# Interface substitutions in a minibinder against ATPase P

The starting design was a helical minibinder of 64 residues that rested its first two helices, and the loop between them, against ATPase P from a Deltaproteobacteria bacterium.

Target sequence: MFCCFLRDSSPKGVKMLSYDIPGYGRLQIENVVFDFNGTLVSDGRISAKVKDRLNLLAKKTNVVIVTSDTRGNVREIFKKIKVNIKIIEGEDSSKKKEALIEELGSDKTVAVGNGRNDHLMLRKALFSICVIDKEGSYSKSLMNADVIVKSPLDAIDFLLKPLRIIATLRD

Starting binder sequence: NNLSPEERKEAAREALAEFKDEARVYRERIRYMEEKGINPAFIKQRYERLVKAHPEEYNILYGQ

Helix 1 faced a charged surface formed by target D107, R123, K124 and K140. Helix 2 covered a hydrophobic patch around target Y24, L27 and F127 and extended two arginines toward target D146. All structures, and all verdicts on whether binding grew, fell or held, came from calculation rather than measurement.

Each design was compared with the best one so far, called the template. Residues belong to the binder unless marked as the target's.

## The periphery and the hydrophobic patch

L61→V changed a helix 3 leucine that had no lasting contact with the target. Predicted affinity was essentially unchanged, and the template was kept. The valine also lay outside the interface, although a salt bridge appeared elsewhere, between E22 and target R123.

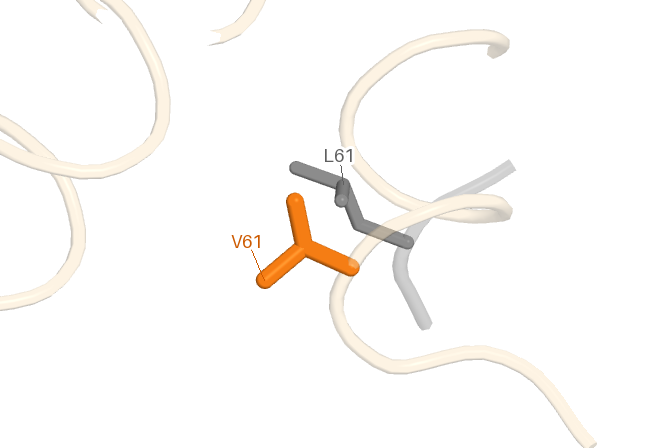
L61→V, with the old side chain gray and the new one orange; target residues, blue in close-ups, are too distant to appear here. Each close-up shows one of several predicted models, with close polar atoms joined by dashes; the discussion ignores those that don't recur across predictions.

Y32→R replaced a helix 1 tyrosine that grazed target D107. The substitution was disfavored by the calculation, and the binder could not be placed reliably. An arginine near an aspartate might have seemed attractive, and the tyrosine's marginal contact did not explain the loss.

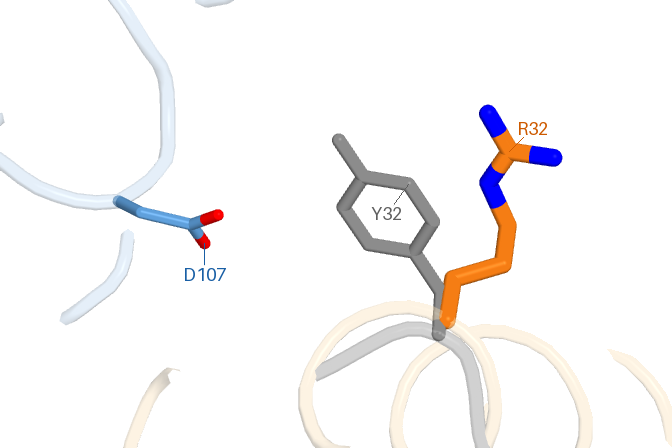
Y32→R, shown with target D107.

F42→L altered the helix 2 residue that lay against target I21, Y24, L27 and F127. The calculation was indifferent, so F42 stayed. Leucine met target Y24, L126 and L169, while Q45 lost its hold on target Y24 and E22, V25 and N39 gained contacts. The patch apparently accepted a smaller hydrophobic group without an aromatic ring.

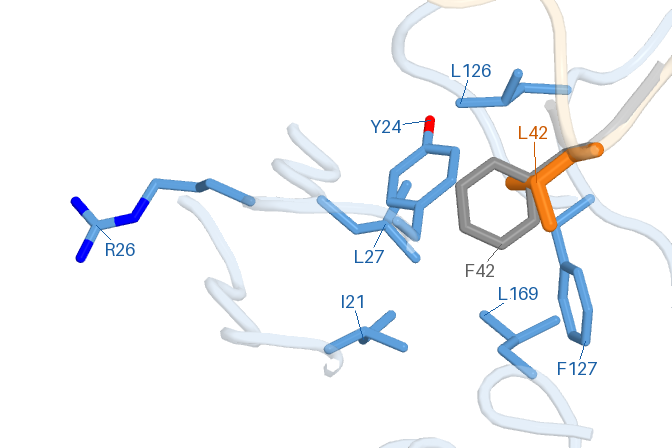
F42→L among target I21, Y24, L27, L126, F127 and L169.

## Polar contacts around target residues 123–126

R29→F removed a helix 1 arginine that formed a salt bridge with target D107 and hydrogen bonds with target S106 and the backbone of target K124. The change was expected to reduce affinity. No dependable binding mode emerged, plausibly because a phenyl ring could supply none of those polar interactions.

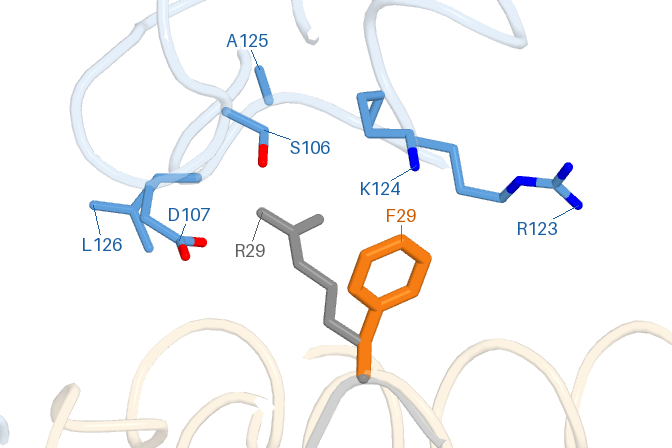
R29→F, shown with target S106, D107 and K124.

R29→Y + R49→E replaced the same arginine along with one in helix 2, which paired with target D146 and bonded to the backbone of target A145. The calculation disfavored the pair and left the complex uncertain. Tyrosine may have been too bulky, or glutamate may have been repelled by target D146; the two effects were not separated.

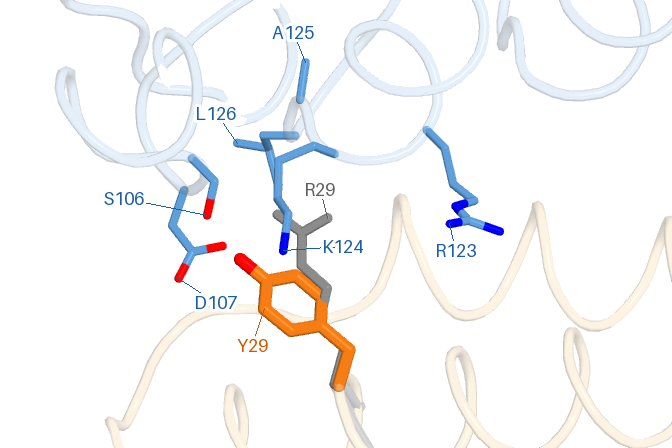
R29→Y, shown with target S106, D107 and K124.

R46→K exchanged a helix 2 arginine that hydrogen-bonded to the backbone of target R123, A125 and L126 and formed a salt bridge with target D146. Affinity was expected to fall, and the model gave no trustworthy placement. Since lysine preserved the charge, the position probably depended on the flat guanidinium group, which can donate hydrogen bonds in several directions at once.

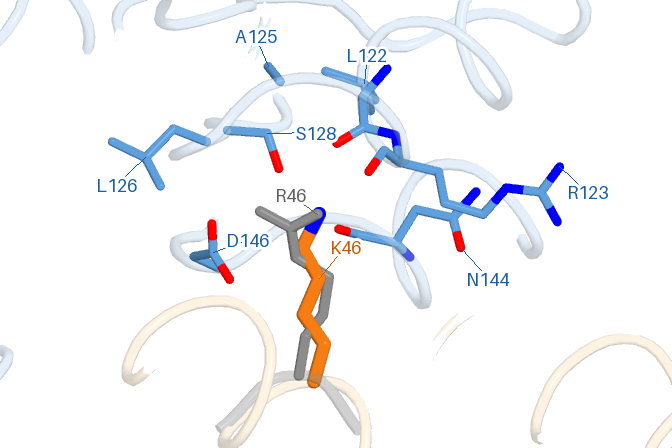
R46→K, shown with target R123, A125, L126 and D146.

M33→E + R46→W changed that arginine together with a helix 1 methionine in faint contact with target D107 and L126. This design was disfavored, and its orientation on the target was unresolved. Tryptophan was unlikely to reproduce the arginine's network, and glutamate brought a like charge near target D107, so either could have been responsible.

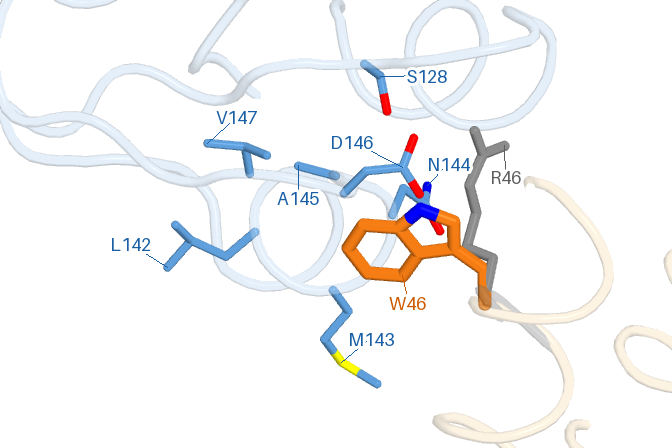
R46→W, shown with target M143, N144, A145 and D146.

R29→L put an aliphatic side chain in place of the arginine that engaged target S106, D107 and K124. It was expected to reduce affinity, and no reliable complex was obtained. Leucine shared the fate of phenylalanine, suggesting that lost polarity mattered and that ring bulk was not the whole explanation.

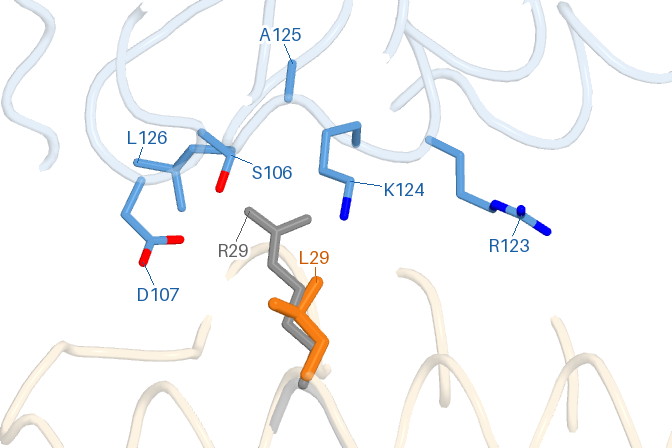
R29→L, shown with target S106, D107 and K124.

R46→F introduced a ring where arginine had linked the target backbone and target D146. The calculation disfavored it and found no convincing arrangement of the two chains. Phenylalanine offered neither charge nor hydrogen-bond donors, consistent with a specific need for arginine.

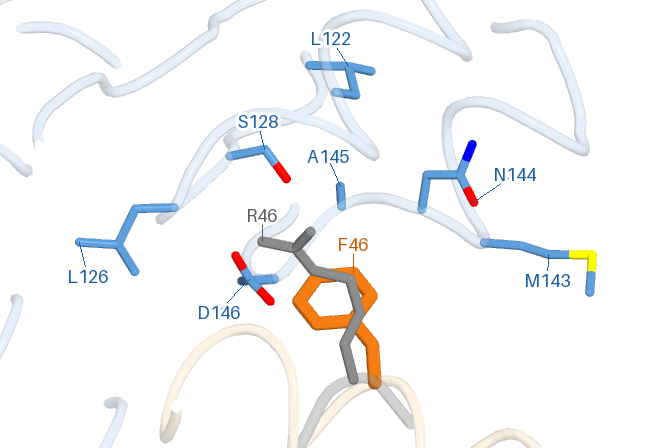
R46→F, shown with target L126, N144, A145 and D146.

M33→V shortened the methionine that brushed target D107 and L126. Affinity was predicted to hold, and the substitution was not retained. Valine made no persistent contact. Y26 gained a hydrogen bond to target N144, and R29 leaned on target K124 but lost its salt bridge, while F42 and I43 lost contact with target I21 and L126, respectively. Gains and losses may have cancelled.

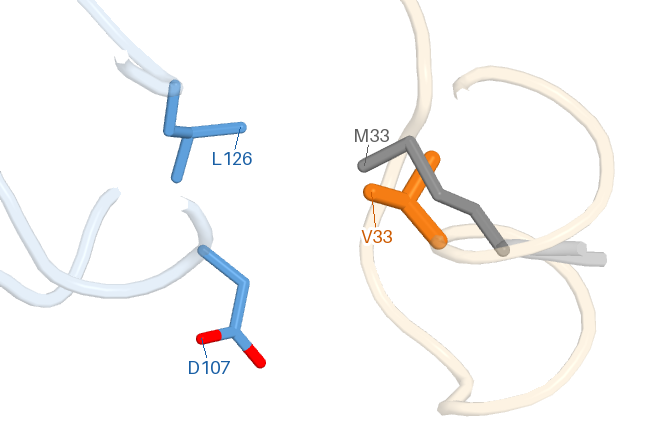
M33→V, shown with target D107 and L126.

R29→N + M33→L changed two residues a helical turn apart: the arginine bonded to target S106, D107 and K124, and the methionine at the edge of target D107 and L126. The pair was expected to enhance affinity greatly, and this design became the template. N29 kept the hydrogen bond to the backbone of target K124, and L33 settled against target D107 and L126. Y26 and Y32 gained hydrogen bonds to target N144 and D107, respectively, and V25 met target R123, whereas F42 left target I21 and Q45 left target Y24. A compact polar residue beside a well-fitting hydrophobic one may have seated helix 1 more snugly, but neither substitution was tested alone.

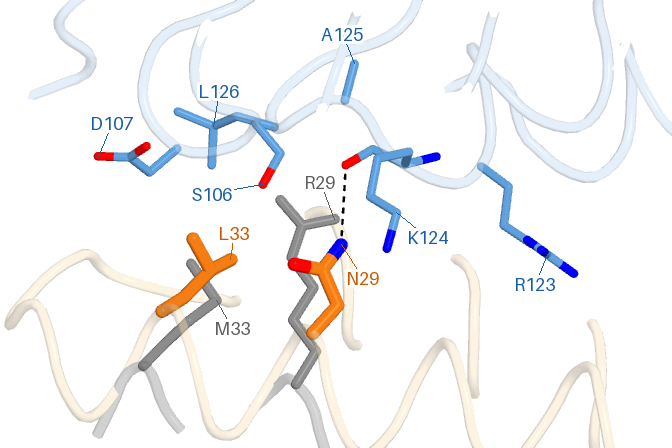
R29→N + M33→L, shown with target S106, D107, K124 and L126.

## The surfaces near target L126 and K140

I43→P replaced an isoleucine near the start of helix 2 that rested on target L126. It was favored by the calculation and carried forward. Proline only skimmed target L126, but N29 gained a hydrogen bond to target S106. R46 came against target A145 while giving up bonds to the backbone of target L122 and L126. Proline is often tolerated in a helix's first turn and may have helped by adjusting the backbone, since its own contact did not explain the gain.

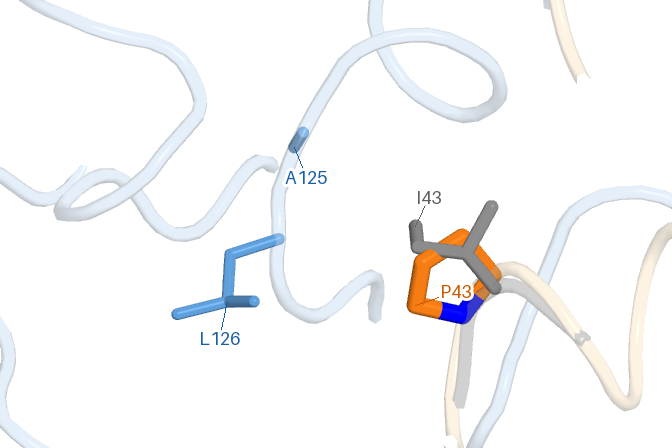
I43→P, shown with target A125 and L126.

E22→L + L50→Q removed a helix 1 glutamate that lay along target R123 in a salt bridge, and a helix 2 leucine that just reached target M143. The combination was expected to reduce affinity sharply, and the binder had no well-defined position. Loss of the charge pair was a likely cause, although the glutamine could also have disturbed local packing.

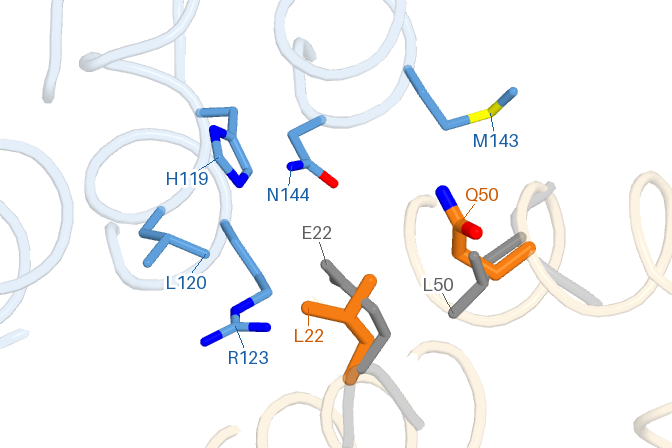
E22→L + L50→Q, shown with target R123, M143 and N144.

P43→D placed a carboxylate where proline had lightly contacted target L126. The calculation strongly disfavored it and yielded no credible complex. Isoleucine and proline, both nonpolar, had been accommodated here, so the cost may have come from partly burying a charge beside the target's leucine.

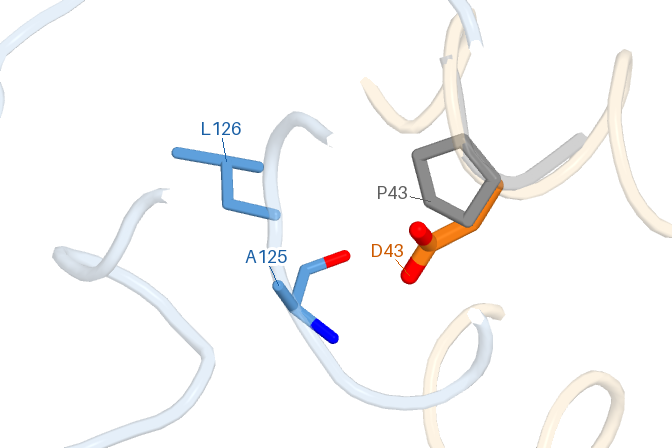
P43→D, shown with target A125 and L126.

E22→D shortened by one methylene the glutamate paired with target R123. This was expected to enhance affinity, and the design became the new template. D22 formed salt bridges with both target R123 and K140, suggesting that the shorter side chain held its charge in a better position between them.

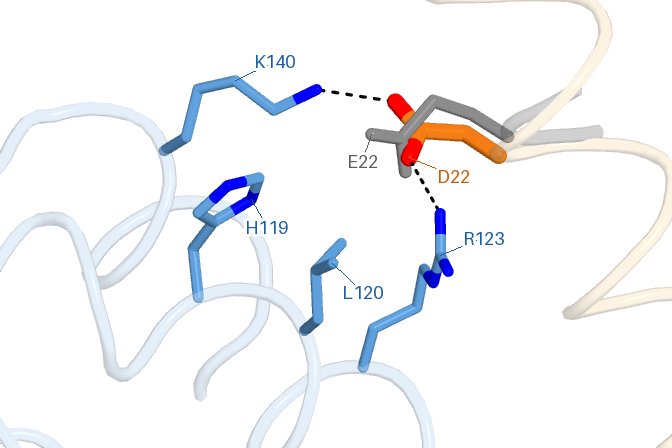
E22→D, shown with target R123 and K140.

E18→D made the same exchange one turn earlier in helix 1, at a glutamate salt-bridged to target K140. The computed effect was neutral, and E18 was retained. Aspartate scarcely reached the lysine, a loss that perhaps mattered little because D22 also engaged it.

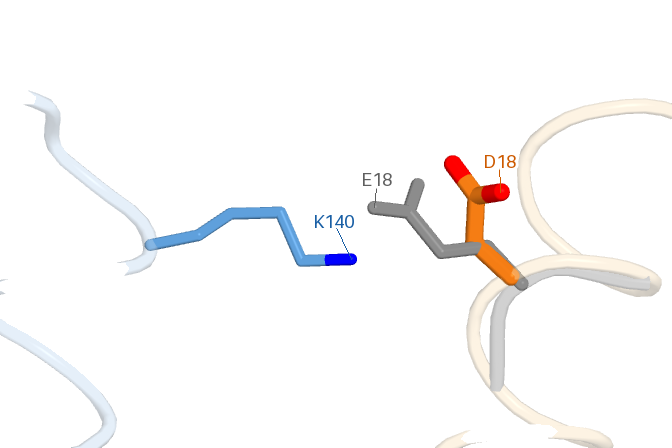
E18→D, shown with target K140.

## The patch around target L27 and F127

F42→R replaced the phenylalanine that now nestled against target Y24, L27, F127, D146 and L169. It was heavily disfavored by the calculation, and no binding geometry could be assigned with confidence. Although target D146 offered a possible partner, the mostly nonpolar surroundings, which had earlier accepted leucine, were probably a poor home for a charge.

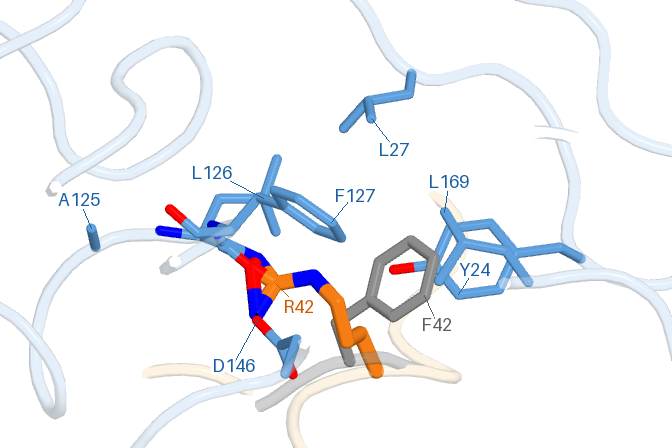
F42→R, shown with target Y24, L27, F127, D146 and L169.

## The interface as a whole

The best design carried E22→D + R29→N + M33→L + I43→P. It was strongly favored over the starting design, and its interface was predicted with confidence.

Final binder sequence: NNLSPEERKEAAREALAEFKDDARVYRENIRYLEEKGINPAFPKQRYERLVKAHPEEYNILYGQ

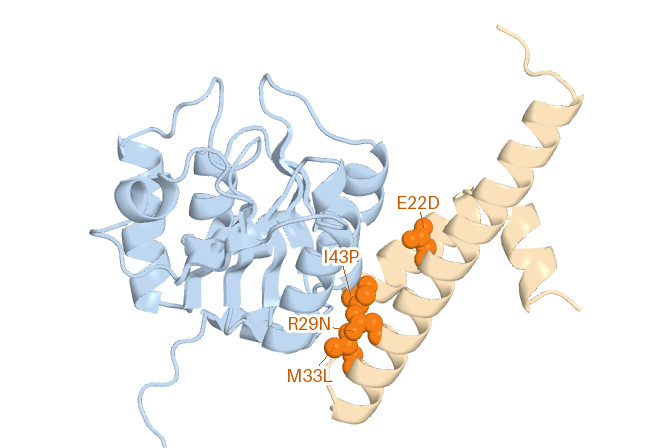
The final complex, with the target pale blue, the binder pale orange and the side chains that differ from the start as orange spheres.

On helix 1, the predictions favored a short acid at position 22, between target R123 and K140, while position 18 accepted either acid. They also favored asparagine at 29 combined with leucine at 33, providing hydrogen bonds to target S106 and the backbone of target K124 beside close packing against target D107 and L126. On helix 2, they favored a hydrophobic residue at 42 for the patch around target Y24, proline at 43, and arginine at 46 to join the target backbone and target D146.

The predictions argued against nonpolar residues at 29, arginine at 32 or 42, aspartate at 43, and replacing R46, even with lysine. Leucine at 22, glutamate at 33 or 49, and glutamine at 50 appeared only in disfavored pairs, so the case against each was less certain.